# Redesigning a Minibinder Interface, One Variant at a Time

The target was a DUF3426 domain-containing protein from an unclassified Candidatus Omnitrophota bacterium. The sequence modelled may be a single domain of it.

Target sequence: MDFESFPDIENFQKLPHQVLIKGGVPSYESGKGAELRGIVINNIGNQIGQLRVHLVLFDENRIPVFSTSAVPEPSVLPQGGIGAFMFELKDYPKAIEDHYLYTSWRFQDE

The binder was a 70-residue minibinder, and this was its starting sequence.

Starting design: QKGYLEQQINIGNNYEKVKALVKKFEKRFSENLKILAFKDFINIRFKDDDEKVQKIVSEFLFELFKILAQ

Computed backbone of the complex, before any changes:
Amino acid sequence: MDFESFPDIENFQKLPHQVLIKGGVPSYESGKGAELRGIVINNIGNQIGQLRVHLVLFDENRIPVFSTSAVPEPSVLPQGGIGAFMFELKDYPKAIEDHYLYTSWRFQDE
Amino acid sequence: QKGYLEQQINIGNNYEKVKALVKKFEKRFSENLKILAFKDFINIRFKDDDEKVQKIVSEFLFELFKILAQ
């Protein structure tokens, strides 16, 4: 993958890897709805802040039917930092196997 | 509020489909919206206080998740 041909690529190339998500295995408790927990690892070369994990759920027809987000603790991560997140959904659809997690953040100067 | 919001989404084995989707949106890129596809993830960098850009990102994300849900 050649990133050097884009104007902003120098800053992206100093993100040698990614913001990683681990876990996110759904669990169910009767009467309490669904729960999904995990961690985020900042494997980028810079501190990131305003970190948010987004959850998208799909129905059996592959249509996005629900989207929400959670703020990890902590939500400001230095390089190598780890934040924990959790989703608790009262009416979480049974189609949990059809979910995606992604992150959003801003670079910080610290 | 100022500056750019970064979004990163893993794409699994969908690189070619995602790259084609990015190409469909190329005409709508600007200094306020950039989308870069990598082998295993996509990065979206945008000014999240720009309503026009927000709409474009929403459209892109909807199409992206249809690909990822296959």

Every structure here is a computed model, and every reported effect rests on a model's estimate of the interface; nothing was measured in a laboratory.

In the starting model, the binder's first strand lay along a target strand. E6 and Q8 of the binder formed backbone hydrogen bonds with W105 and T103 of the target, while the Q8 side chain bonded to the backbone of target V19. Binder L5 sat against S104, W105 and R106. From helix 2, binder F65 filled a patch made by target V56, F58, Y100 and Y102, with F62, L68 and A69 around it. Binder D48 formed a salt bridge with target R106.

Each variant below was built on the reference, meaning the best design so far, and compared with it.

## 1. E16K, L36F and N43I

This variant combined a charge reversal on helix 1 (E16K), a larger ring on strand 2 (L36F) and a polar-to-greasy edit on strand 3 (N43I). Together they were predicted to stabilize the complex, and the variant became the reference. Residue 16 had no steady target contact before or after. Residue 36 touched target F6 in both models, and residue 43 stayed at the margin of target W105. An aromatic ring at 36 may suit target F6, but the three edits were never separated, so none can claim the gain.

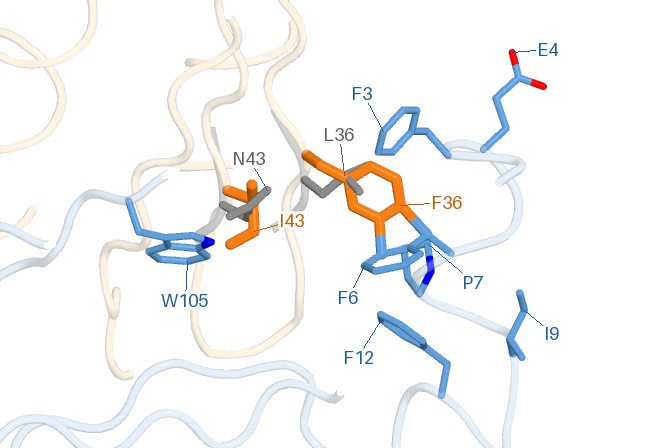
Close-up of L36F and N43I near target residues F6, F12 and W105, with the old side chains gray, the new ones orange and the target's residues blue. In every panel, a dashed line is a polar contact in that particular model; the text goes by what most predictions agree on, which may be fewer bonds.

## 2. Q8L

Q8L put a greasy side chain in the middle of strand 1, and the predicted effect was neutral; the reference stood. Q8 had used its side chain to hydrogen-bond to the backbone of target V19. Leucine cannot do that, but it rested against target Q18 and W105, and the backbone pairing with target T103 survived. The added nonpolar contact may have offset the lost hydrogen bond.

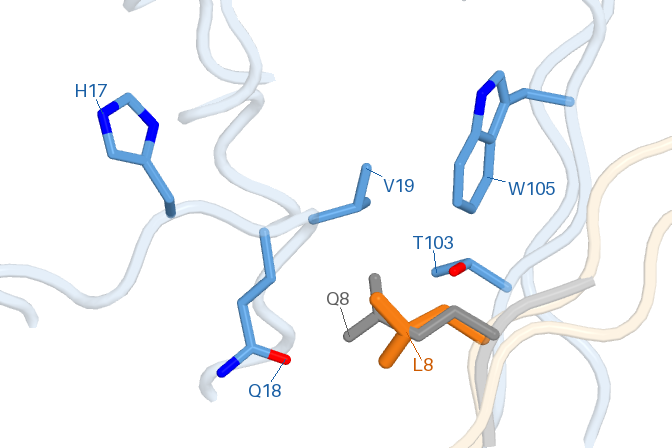
Close-up of Q8L beside target residues Q18, V19, T103 and W105.

## 3. F62Y

On helix 2, F62Y added a hydroxyl group to an aromatic ring. The variant was predicted to destabilize the complex strongly, so F62 was kept. In the reference, F62 lay against target I63 and P64. The model gave no dependable placement for Y62, so there are no new contacts to compare, and the size of the loss remains unexplained.

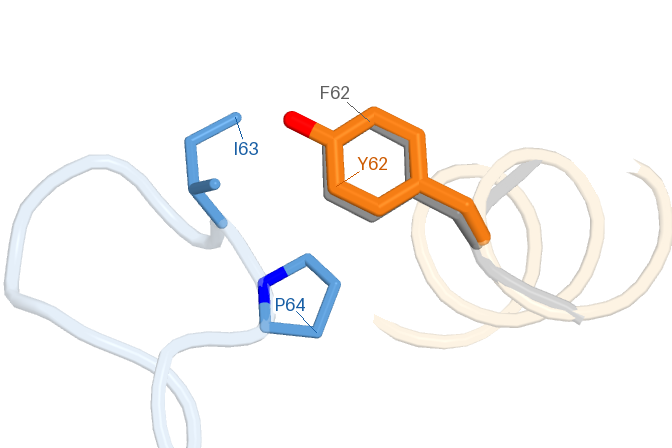
Close-up of F62Y near target residues I63 and P64, with the variant laid onto the earlier design's pose.

## 4. F38K

F38K exchanged an aromatic residue on strand 2 for a charged one. No real change was predicted, and the reference was retained. F38 had touched target F6 and F12, whereas K38 made no steady contact with the target. Losing two aromatic neighbors at so little predicted cost suggests that this contact contributed little.

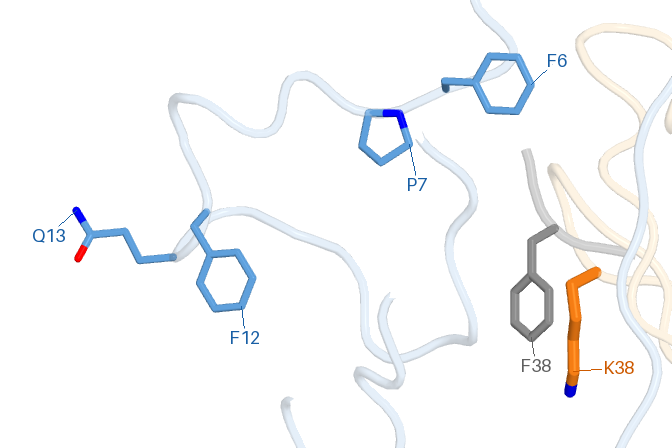
Close-up of F38K near target residues F6 and F12.

## 5. E6F

E6F replaced an acidic side chain on strand 1 with an aromatic one. The predicted effect was positive, and F6 joined the reference. E6 had already lain against target W105 and F107; F6 kept both neighbors, added target F3, and preserved the backbone pairing with W105. A nonpolar ring probably suits these aromatic neighbors better than a carboxylate does. Elsewhere, binder K34 gained a salt bridge with target E4, while binder Y4 lost a backbone hydrogen bond to target R106.

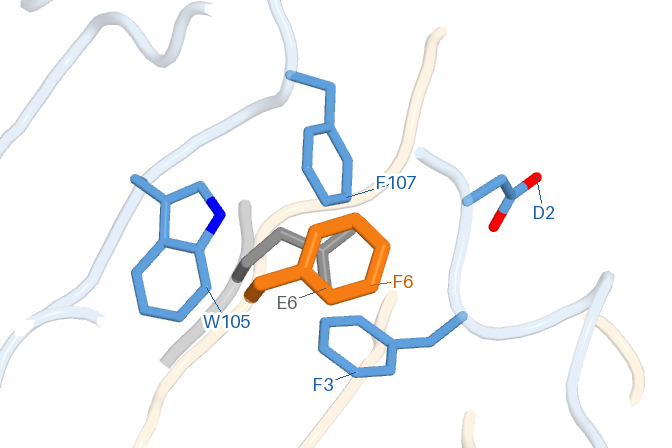
Close-up of E6F among target residues F3, W105 and F107.

## 6. Q8N

Q8N kept the amide group but shortened the side chain by one carbon. It was predicted to be strongly destabilizing, and Q8 stayed. In the reference, the glutamine side chain reached the backbone of target V19 while its own backbone paired with target T103. The variant's placement could not be trusted. One inference is that asparagine is too short to make the V19 bond, yet too polar to compensate with greasy contact as leucine might.

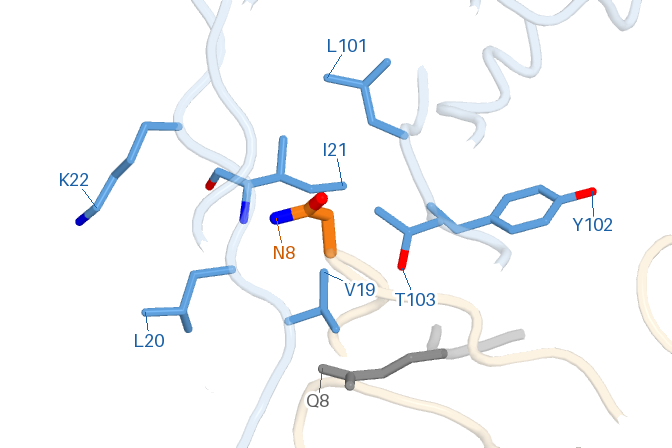
Close-up of Q8N near target residues V19 and T103, with the variant laid onto the earlier design's pose.

## 7. L5F

L5F enlarged a nonpolar side chain on strand 1. A large destabilization was predicted, leaving L5 in place. L5 had rested against target S104, W105 and R106. F5 kept only R106 of these and met target Q50 instead, and the salt bridge between binder D48 and target R106 disappeared. The bulkier ring was probably too large for leucine's place.

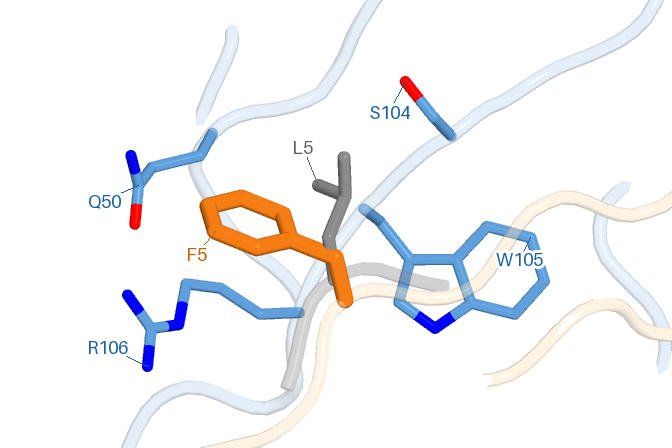
Close-up of L5F near target residues Q50, S104, W105 and R106.

## 8. L68M, A69V and Q70Y

Three neighboring edits changed the end of the binder: L68M and A69V on helix 2, and Q70Y in the loop after it. The combined effect was predicted to be negative, and all three were dropped. Yet the local contacts hardly changed. Residue 68 still met target Y100, residue 69 still touched F58 and R62 and kept its backbone hydrogen bond to R62, and residue 70 remained marginal. The contacts do not explain the loss, nor can it be assigned to one edit.

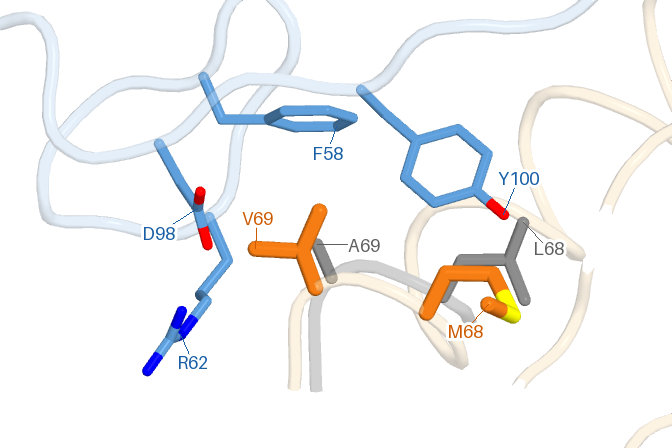
Close-up of L68M and A69V near target residues F58, R62 and Y100.

## 9. F62Y

F62Y was tried again, now with F6 in the reference. This time the prediction was neutral, and the reference was unchanged. Both F62 and Y62 lay against target P64, so the ring's contact tolerated the extra hydroxyl. Small shifts occurred elsewhere, including loss of the contact between binder F6 and target F3. The earlier penalty therefore did not hold in this background.

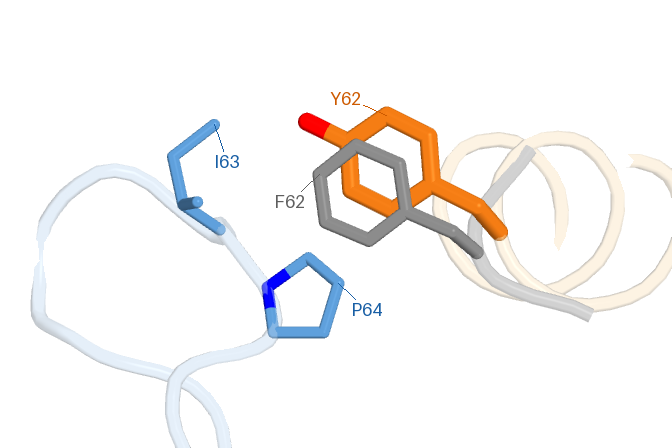
Close-up of F62Y near target residues I63 and P64.

## 10. Q8L

Q8L also returned in the F6 background. Here it was predicted to destabilize the complex, and glutamine was retained. L8 touched target Q18, V19 and W105 and kept the backbone pairing with T103, but the side-chain hydrogen bond to V19's backbone was gone. The binder's pose also shifted, and R45 lost its salt bridge with target E4. Greasy contact apparently did not make up for the lost polar one here.

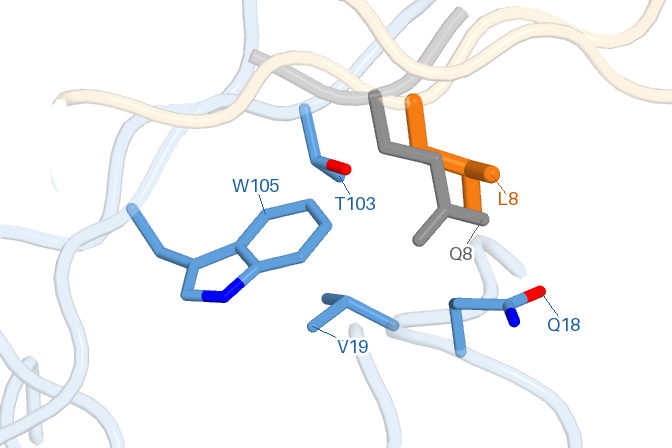
Close-up of Q8L near target residues Q18, V19, T103 and W105.

## 11. F65I

F65I removed an aromatic ring from helix 2. The predicted effect was strongly negative, so F65 remained. The phenylalanine had touched target V56, F58, P64, Y100 and Y102; isoleucine kept only V56 and F58. The smaller, non-aromatic side chain probably cannot fill the same patch.

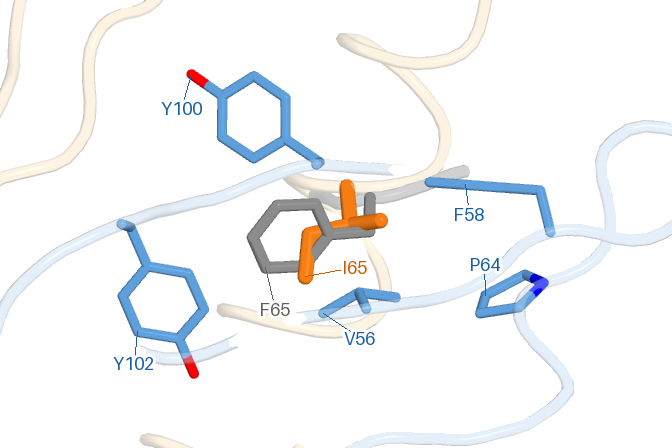
Close-up of F65I among target residues V56, F58, P64, Y100 and Y102.

## 12. K19R

K19R swapped one positively charged residue for another on helix 1. It was predicted to make no appreciable difference, and K19 was kept. Neither side chain made a steady target contact. A few peripheral contacts vanished elsewhere, including the K34 salt bridge with target E4, but without a visible penalty.

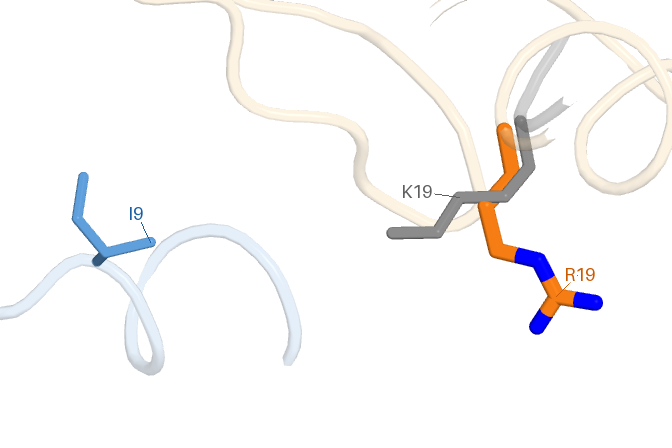
Close-up of K19R, with target residue I9 drawn.

## 13. N10G

N10G stripped the side chain from a strand 1 residue. The prediction barely moved, and the reference stayed as it was. Position 10 used its backbone to hydrogen-bond to target Y100, and glycine preserved that bond. The asparagine side chain therefore seems dispensable.

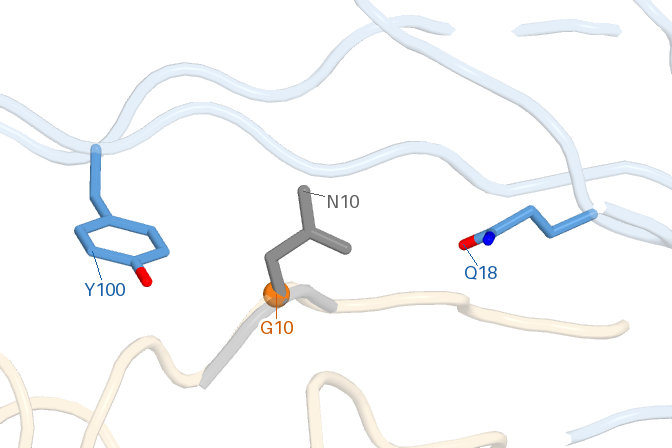
Close-up of N10G near target residues Q18 and Y100.

## 14. A69G

A69G trimmed a helix 2 side chain to a single hydrogen. It was predicted to stabilize the complex, and G69 entered the reference. A69 had touched target F58 and R62; glycine gave up those contacts but kept the backbone hydrogen bond to R62. Binder Q1 gained contact with target F107, while G3 lost a backbone hydrogen bond to R106. This mixed tally does not account for the gain.

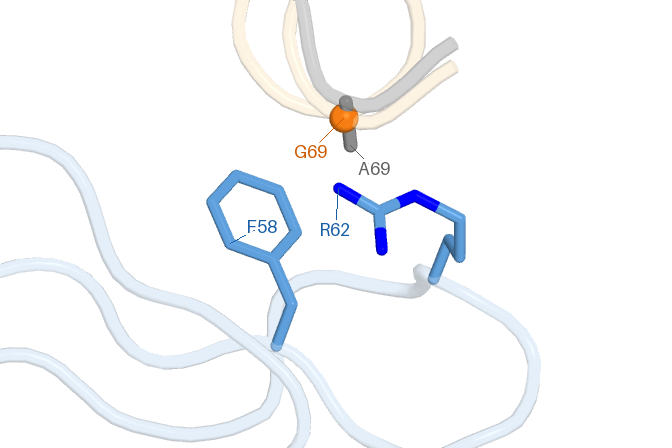
Close-up of A69G near target residues F58 and R62.

## 15. Q8N, I9V and E59D

This variant shortened three side chains: Q8N and I9V on strand 1, and E59D on helix 2. Together they were predicted to be severely destabilizing, and none was kept. In the reference, Q8 held target V19 and T103, I9 lay against target Y102, and E59 had no steady contact. None of the replacements was placed reliably. Q8N had done as badly alone, so it may be responsible, but the contributions of I9V and E59D are unknown.

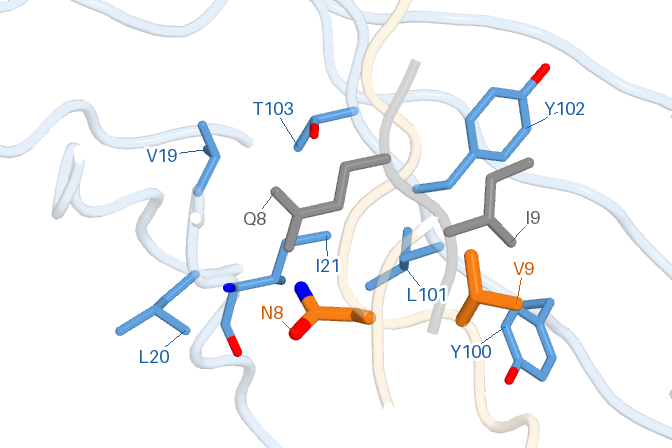
Close-up of Q8N and I9V near target residues V19, Y102 and T103, with the variant laid onto the earlier design's pose.

## 16. Q1N

Q1N shortened a polar side chain in the loop before strand 1. Its predicted effect was negligible, and Q1 was retained. Both residues touched target F107, so the shorter amide appears to serve equally well.

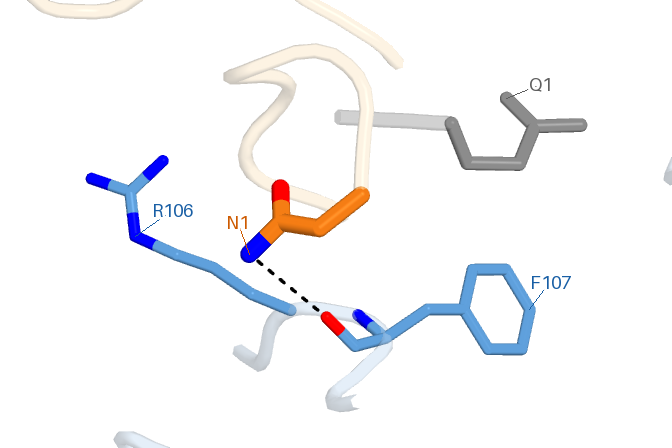
Close-up of Q1N near target residues R106 and F107, with the old binder laid onto the new pose.

## 17. K66P

K66P placed proline within helix 2. The complex was predicted to be less stable, and K66 stayed. Lysine had lain against target P64; proline left only a marginal contact with R62, and neighboring F65 also lost P64. Proline fits poorly inside a helix, which may have disturbed this surface.

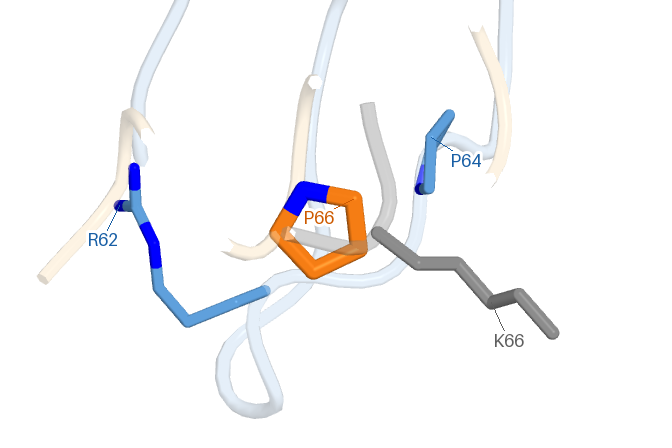
Close-up of K66P near target residues R62 and P64.

## 18. K2N, Q7I and K66V

The edits here were K2N in the first loop, Q7I on strand 1 and K66V on helix 2. Their combined predicted effect was neutral, and the reference did not change. Residue 2 made no steady contact either way. I7 kept target Y102 but lost S104, while V66 still touched P64. Any opposing effects cannot be separated.

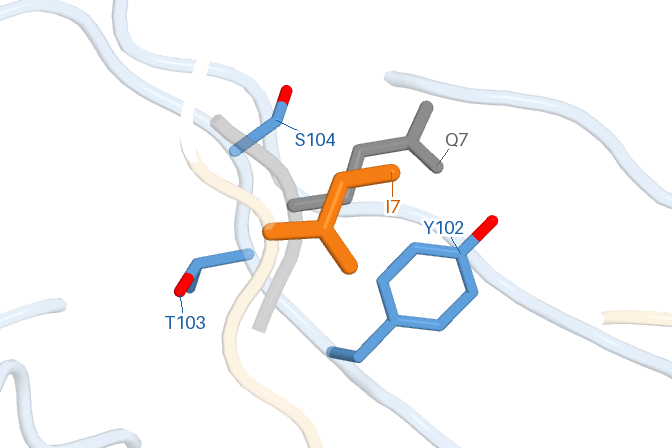
Close-up of Q7I near target residues Y102, T103 and S104.

## The final design

The best design carried E16K, L36F, N43I, E6F and A69G, and was predicted to be far more stable in complex than the start. Its modelled interface was confident, though whether it binds is unknown.

Final design: QKGYLFQQINIGNNYKKVKALVKKFEKRFSENLKIFAFKDFIIIRFKDDDEKVQKIVSEFLFELFKILGQ

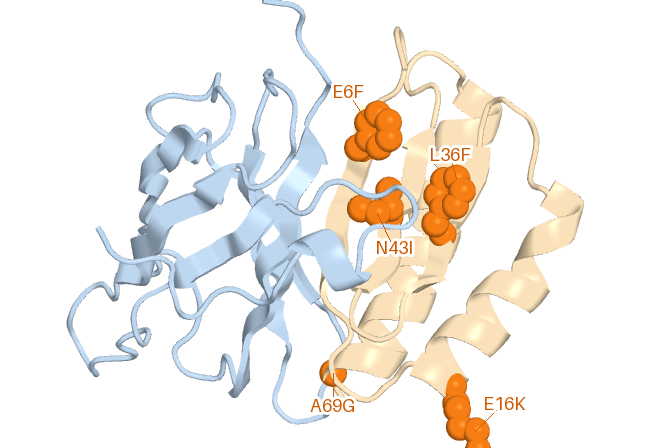
The whole final complex, with the target pale blue, the binder pale orange and the side chains that differ from the start shown as orange spheres.

## What this target wants from a binder

The predictions favor a strand paired along target T103 and W105, with a helix covering the patch around F58, Y100 and Y102.

On the strand, they favor leucine at 5, where phenylalanine was costly, and an aromatic residue at 6, facing W105 and F107. Glutamine is the safest choice at 8: asparagine failed badly alone and in combination, while leucine went from neutral to harmful as the background changed. At 10, the backbone matters more than the side chain.

On the helix, they favor phenylalanine at 65, whose ring isoleucine could not replace. At 62, phenylalanine is the cautious choice, since tyrosine's result depended on background. Position 66 tolerated valine within a neutral combination, but proline is best avoided. Glycine is favored at 69; valine appeared there only in a losing combination, so its own effect is unsettled. The lysine at 16, phenylalanine at 36 and isoleucine at 43 are supported only as a set.